The target was 3-hydroxyacyl-[acyl-carrier-protein] dehydratase from Paenibacillaceae.

Target sequence: MRFLMVDRIEEIVPAKEIKASKLITGDDPFACDPVSGEPGLWEGIAVEALCQAGAWLIMHSTEFRQRAVLLGAEQIVIHGRAVPGDVLQLHGELHSLDGQSAVFSGKGYVNGACMLELHYMMCALIPVEELEATEDVKRTFRLLRREISG

Starting minibinder sequence: ERTLNFEADDDDGFDIVNLRDDDGKVVFVSALTPIDDDDVLIIFHRRDDDDDDWKRLAITFPKKDLRNSPFVRPALKR

All structures and binding outcomes described here were predicted by computation rather than measured.

The first variant, R67Q/P74V, changed two binder loop residues. R67 had hydrogen-bonded with target R67 and L131 and touched E132, while P74 had no lasting contact. The pair was predicted to be beneficial and became the parent sequence. Q67 lay against target D136 and V137 and hydrogen-bonded to T140, V74 grazed L131, and binder N68 gained contact with target A55 and M59. The loop may have settled better against these helices, though neither mutation was tested alone.

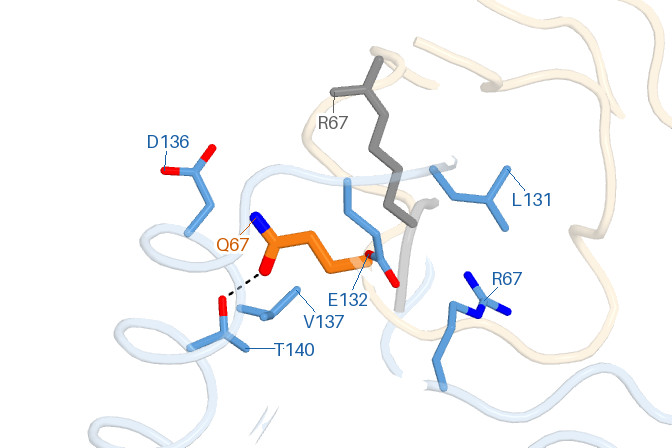
R67Q near target R67, L131, E132, D136, V137 and T140, with the old side chain gray, the new one orange and target residues blue. Throughout, dashed lines are the polar contacts of just the one model drawn; the description keeps to bonds found in a majority of the models.

In L19M/N68V/V72D, the replaced leucine had touched target V47, the asparagine had hydrogen-bonded to the A55 backbone beside W56 and M59, and the valine had made a backbone hydrogen bond to target R67. The variant was predicted to be strongly deleterious, and no reliable binding mode emerged. Removing the asparagine's amide or introducing a charge at position 72 could each have unsettled the loop.

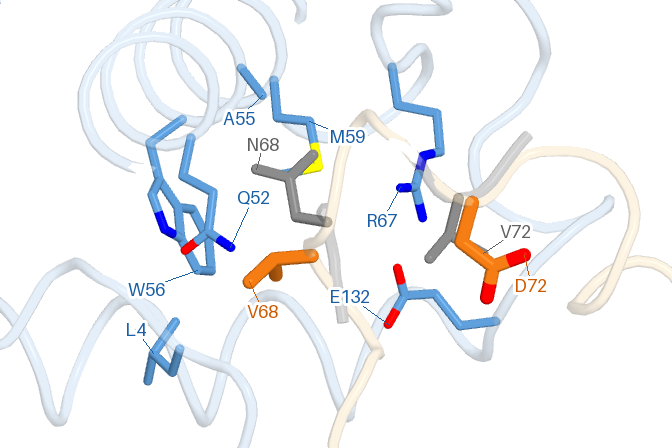
N68V and V72D with target Q52, A55, W56, M59 and R67.

E1N/F28I altered the binder's N-terminus, which rested on target V77 and H79, and a phenylalanine that covered target W42, G44 and I45. These mutations were predicted to destabilize the complex severely, leaving the binder without a well-defined position. A shorter, branched isoleucine may have been unable to cover the ring's patch, although E1N could have contributed.

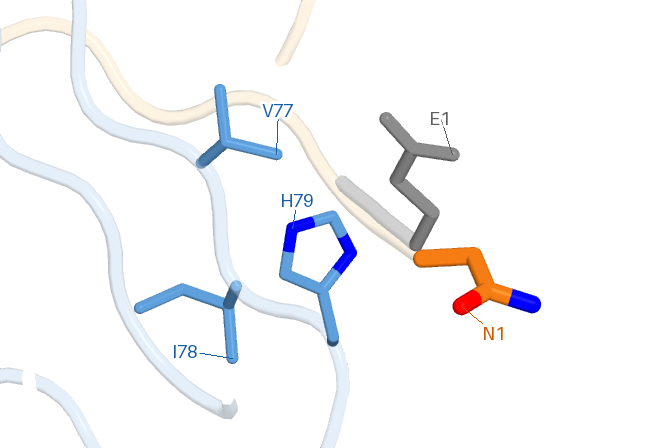
E1N beside target V77, I78 and H79.

Next came L4E/F61L. Binder L4 had paired its backbone with target I76 and nestled against I76 and I78, while F61 lay on target M1, R2 and F3. The variant was predicted to be highly deleterious and could not be placed with confidence. A carboxylate between isoleucines would be costly to bury, making L4E a plausible but unproven cause.

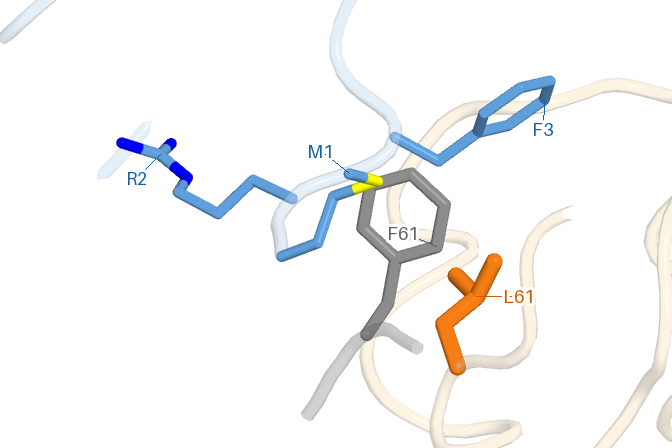
F61L next to target M1, R2 and F3.

L19M/I59R/R73N replaced residues touching target V47, M1 and F30, and V69, respectively. A large destabilization of the complex was predicted. M19 kept V47 and added G44, and N73 exchanged its V69 contact for a hydrogen bond to the target A68 backbone. R59 retained only M1, suggesting that a charged side chain was poorly suited to the F30 ring.

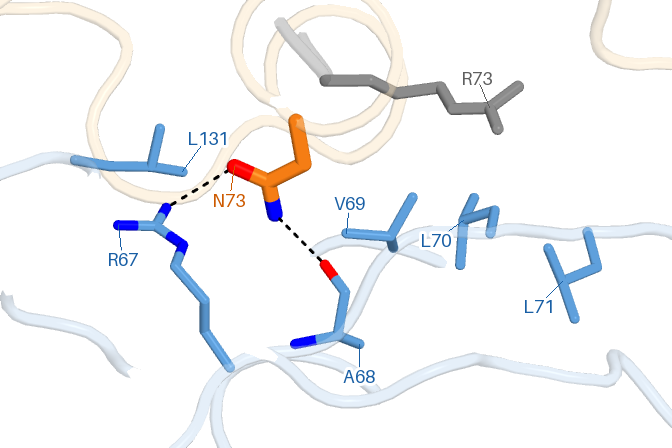
R73N along target R67 to L71, with L131.

F6I/K55S/L57I changed three strand positions. F6 had lain across target L70, L71, G72 and M121, K55 had formed a salt bridge with D33 beside P34 and V35, and L57 had touched P29, F30 and W42. Together the mutations were predicted to stabilize the complex, and all were carried forward. I6 contacted target L70, G72, A73 and I76, S55 sat against P34 and W42, and I57 kept the leucine's partners. Binder A8 and V17 also reached target L70. Less bulk may have let the sheet sit closer, outweighing the lost salt bridge, and isoleucine generally suits strands.

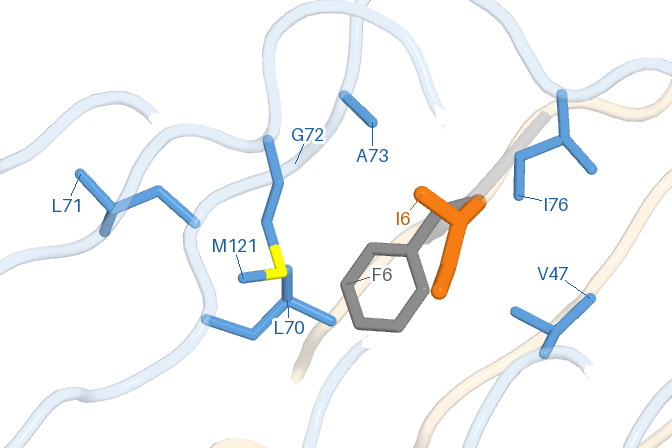
F6I among target V47, L70, L71, G72, A73, I76 and M121.

In V17R/I59L, the original valine had touched target L70 and the isoleucine had touched F3 and F30. This combination was predicted to be strongly deleterious, with no dependable arrangement of the two chains. A long, charged arginine probably fitted badly against L70, but the more conservative I59L could not be excluded.

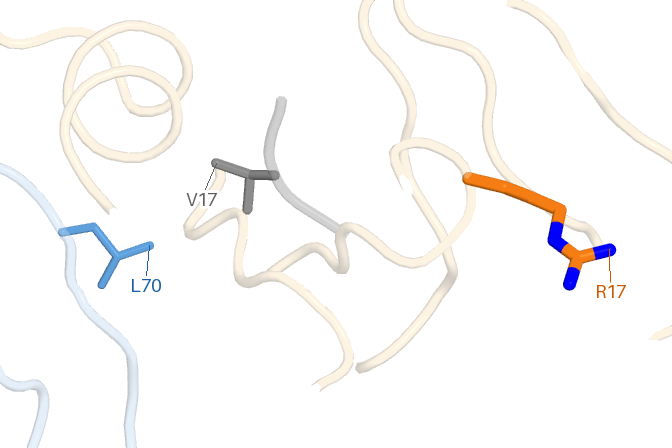
V17R near target L70, overlaid on the parent's pose.

K77L removed a lysine that formed a salt bridge with target E130 and brushed L131. It was predicted to be neutral, and the parent sequence was kept. The leucine made no persistent contact, so the salt bridge apparently contributed little, as is common for exposed charge pairs.

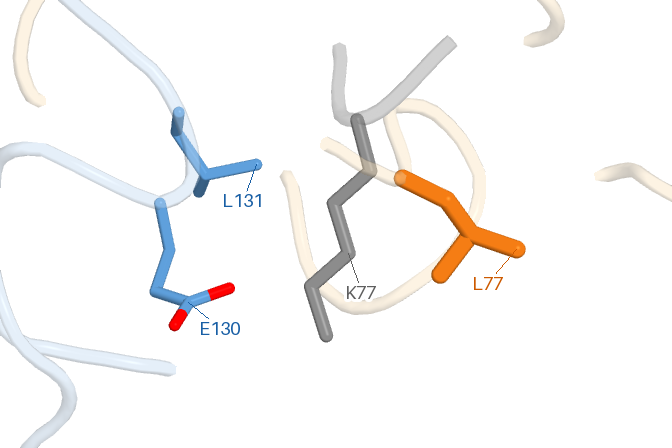
K77L with target E130 and L131.

I57P/N68V replaced the isoleucine against target P29, F30 and W42 and the asparagine bonded to the target A55 backbone. The complex was predicted to be greatly destabilized. P57 only skimmed W42, while V68 touched Q52, W56 and M59 without the hydrogen bond. Proline lacks a backbone NH and may have disrupted the binder's strand, possibly compounding the loss at position 68.

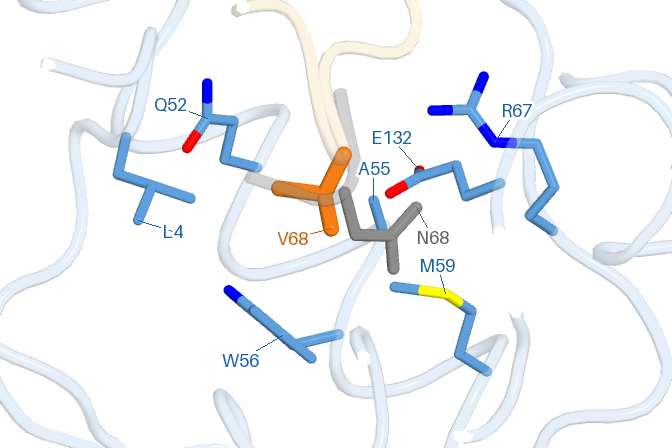
N68V facing target Q52, A55, W56 and M59.

F71S exchanged a ring lying against target E48, C51 and L70 for a small hydroxyl side chain. The predicted effect was neutral, and the mutation was not adopted. S71 hydrogen-bonded to target E48, which may have offset the lost nonpolar contact.

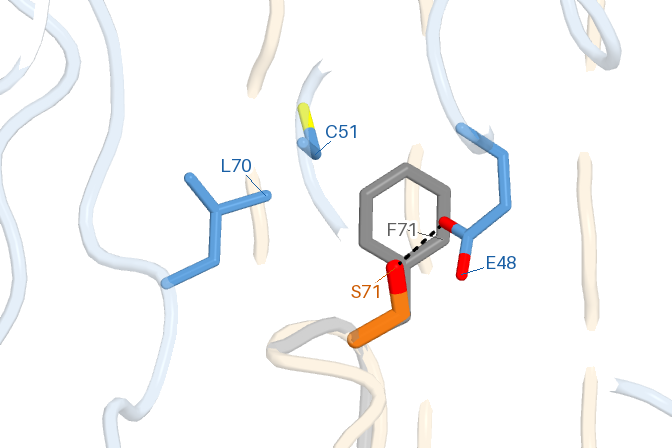
F71S with target E48, C51 and L70.

E1L/R73A changed the terminal glutamate, whose backbone had bonded with target I78 and H79, and the arginine beside target V69. The pair was predicted to be very deleterious. L1 touched V77 and H79 without those bonds, and A73 still reached V69. Binder A8 and V17 lost target L70 and L19 lost V47, suggesting a looser fit of the sheet, though the local contacts did not explain why.

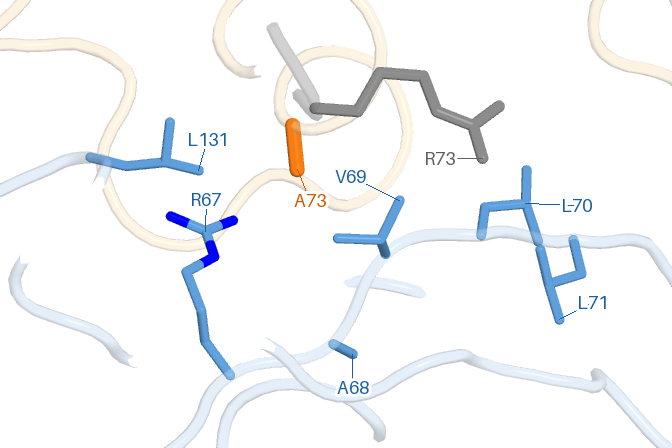
R73A near target R67 to L71 and L131.

F44Y added a hydroxyl to a ring surrounded by target F3, M5, F30 and I45. The mutation was predicted to be beneficial and entered the parent sequence. Y44 preserved those contacts and gained a hydrogen bond to target E48. As this was the only mutation, the likely explanation was that the hydroxyl reached the carboxylate while the ring continued to fill the hydrophobic site.

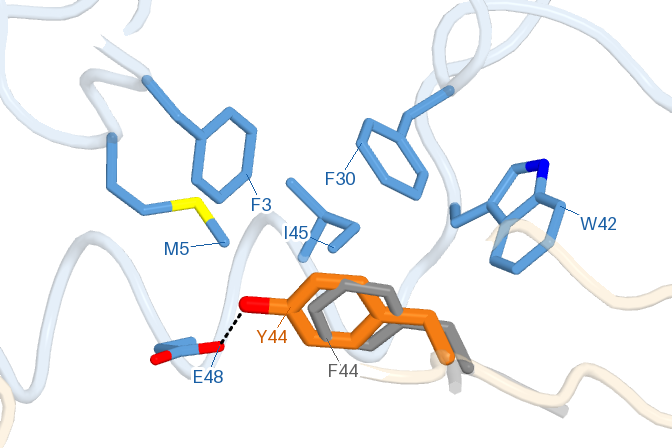
F44Y amid target F3, M5, F30, W42, I45 and E48.

T3Y/Q67H/L76Y followed. Binder T3 had touched target Q75, and L76 had grazed E130 and L131. Q67 by now hydrogen-bonded to target Q52 and the backbone of F3 and M5. The variant was predicted to destabilize the complex substantially, and the binder shifted. Y3 added target V77, Y76 had no stable partner, and H67 made only a backbone hydrogen bond to target R67. Histidine may have lacked the reach and geometry to reproduce the glutamine's bonds.

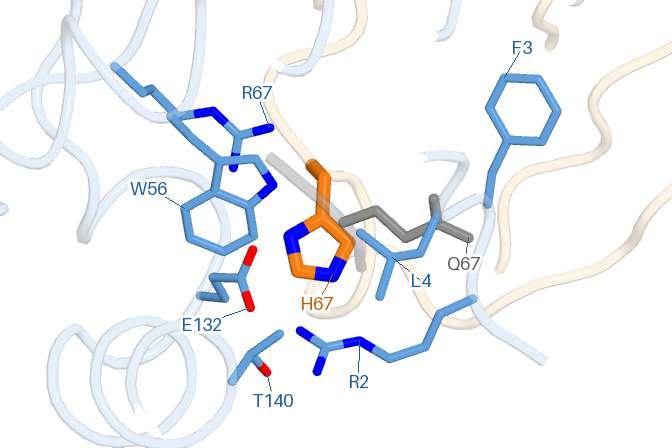
Q67H with target R2, F3, L4, W56, R67, E132 and T140.

A8Y enlarged a small side chain that rested on target L70. On its own, it was predicted to be strongly deleterious. Y8 touched target L70 and L71, but binder I6 lost L70 and I76, and V17 also lost L70. The ring probably propped the neighboring residues away from the surface.

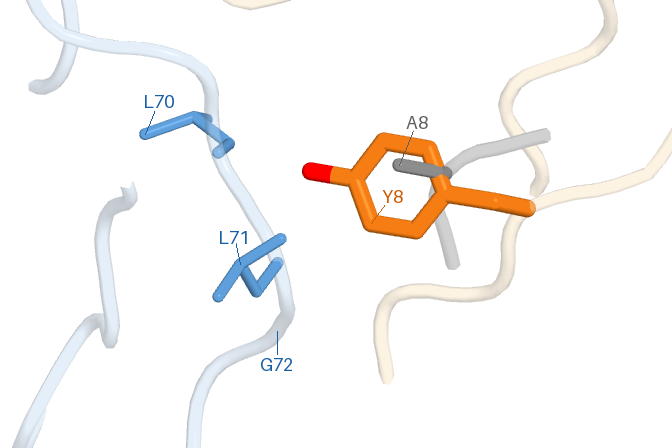
A8Y beside target L70, L71 and G72.

A8E/N68Q changed the same alanine along with the asparagine bonded to the target A55 backbone. This variant was predicted to be deleterious. E8 made only glancing contact with target L70 and L71, and Q68 bonded to the F3 backbone instead of A55. Binder Q67 lost its own bond to F3, and Y44 lost its bond to target E48. The longer amide may have competed with Q67, while glutamate was probably too large and polar for position 8.

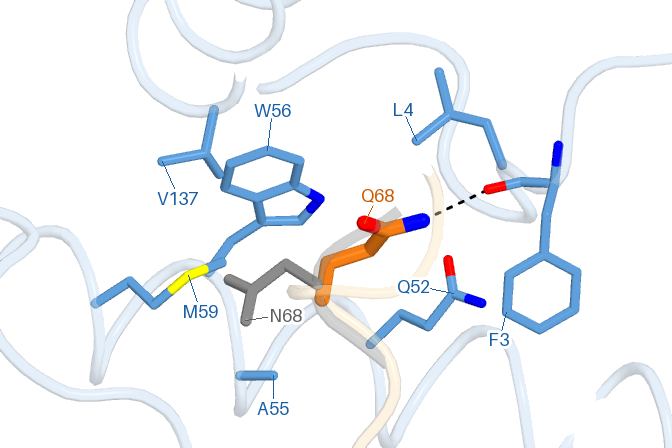
N68Q among target F3, L4, Q52, A55, W56 and M59.

In R2G/F61Y/F71L, the arginine had formed a salt bridge with target E43, F61 no longer had a consistent contact, and F71 had touched E48, C51 and L70. The combination was predicted to destabilize the complex. G2 kept its backbone pairing with target I78 but lost the salt bridge, Y61 reached target M1, R2 and F3, and L71 kept C51 and L70. Since position 71 had tolerated serine, a flexible glycine in the edge strand was a reasonable suspect, though it was not isolated.

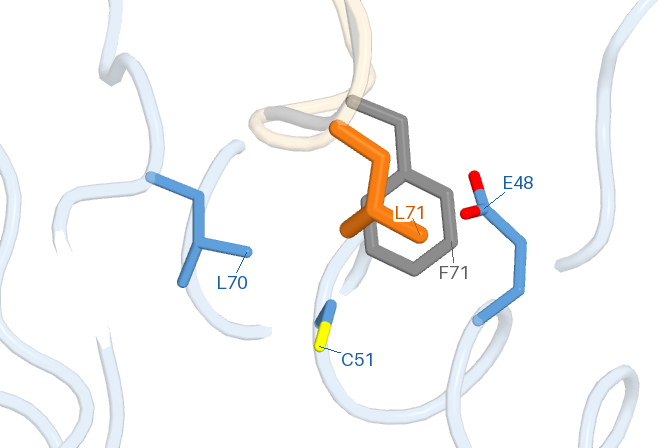
F71L against target E48, C51 and L70.

F28L/P70I replaced the ring over target W42, G44 and I45 and a proline that touched C51, Q52, A55 and A68 and made a backbone hydrogen bond with L70. The prediction was strongly deleterious, with no convincing binding mode. As with F28I, an aliphatic residue may have been a poor substitute for the ring, but losing the proline could also have loosened the loop.

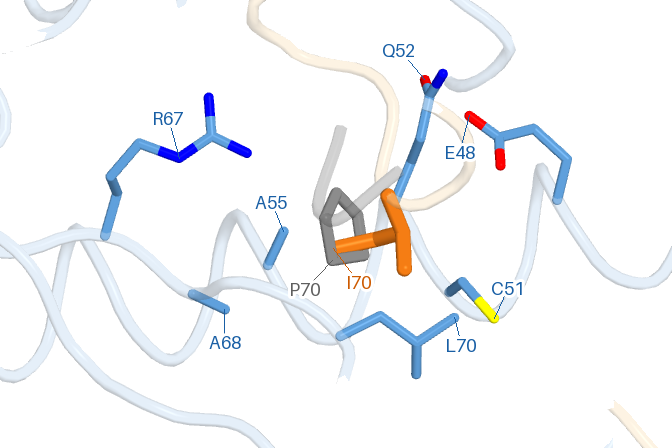
P70I with target E48, C51, Q52, A55, A68 and L70.

Q67Y/P70I combined that proline mutation with replacement of the glutamine bonded to target F3, M5 and Q52. It was predicted to destabilize the complex severely, and the binder moved. Y67 merely brushed target E132, and I70 lost the backbone bond to L70 while forming one to E48. Binder Y44 also lost target F30, I45 and E48, suggesting that the disturbance spread from the loop to the sheet.

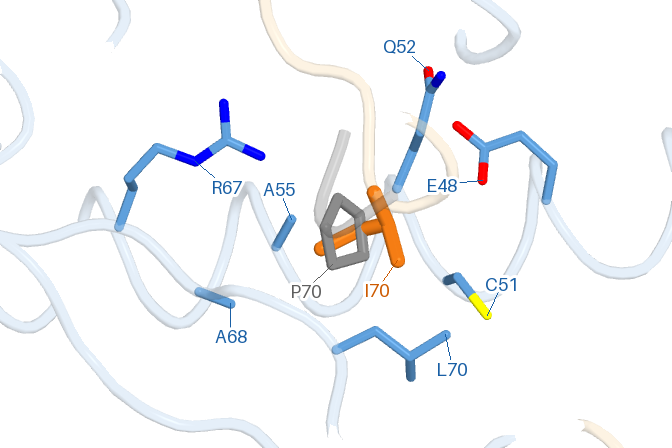
P70I surrounded by target E48, C51, Q52, A55, R67, A68 and L70.

Y44H/D65W changed the tyrosine that filled the target F3, M5, F30 and I45 site and bonded to E48, along with an aspartate that had no regular contact. The variant was predicted to be highly deleterious and gave no trustworthy pose. Histidine, smaller and more polar than phenylalanine or tyrosine, probably filled the site poorly, although the tryptophan might also have disturbed the loop.

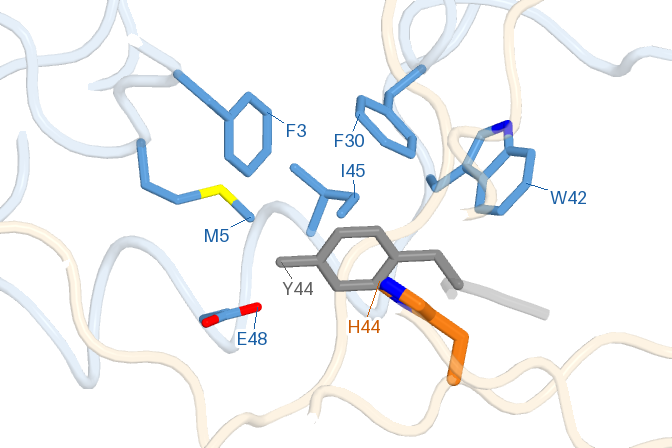
Y44H near target F3, M5, F30, W42, I45 and E48, overlaid on the parent's pose.

The best design carried F6I/F44Y/K55S/L57I/R67Q/P74V. It was predicted to form a much more stable complex than the starting design, with a confidently modelled interface.

Final sequence: ERTLNIEADDDDGFDIVNLRDDDGKVVFVSALTPIDDDDVLIIYHRRDDDDDDWSRIAITFPKKDLQNSPFVRVALKR

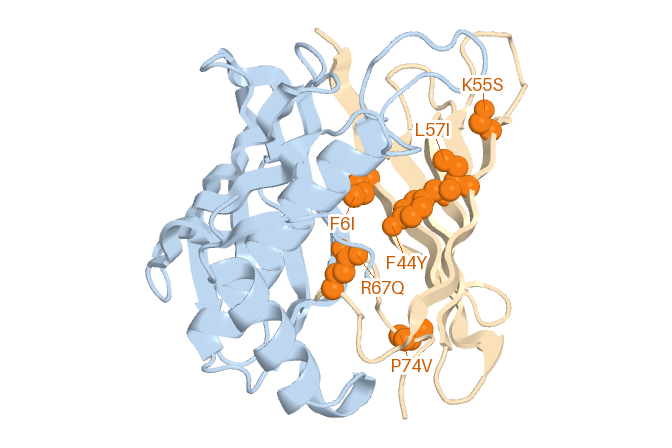
The final complex, with the target pale blue, the binder pale orange and side chains that differ from the start as orange spheres.

Overall, the predictions favored a hydrophobic sheet face with well-placed hydrogen bonds. The clearest preference was for tyrosine at binder position 44, filling the target F3, M5, F30 and I45 site while reaching E48. Binder R2 and L4 paired with the target strand at I78 and I76, and compact nonpolar residues at 6, 8 and 17 accommodated target L70. Phenylalanine at 28 and isoleucines at 57 and 59 covered the region around target W42 and F30. In the binder's loop, the favored arrangement had glutamine at 67 bonding to target Q52 and the N-terminal backbone, asparagine at 68 bonding to A55, and proline at 70 against C51 and L70. Positions 71 and 77 tolerated serine and leucine, respectively.

The predictions argued against bulk at binder position 8 and, less directly, against charges at 4, 8, 17 and 59, proline at 57, and replacement of F28, Q67, N68 or P70. Those latter cautions came from variants with several mutations, so they remained inferences about the individual positions.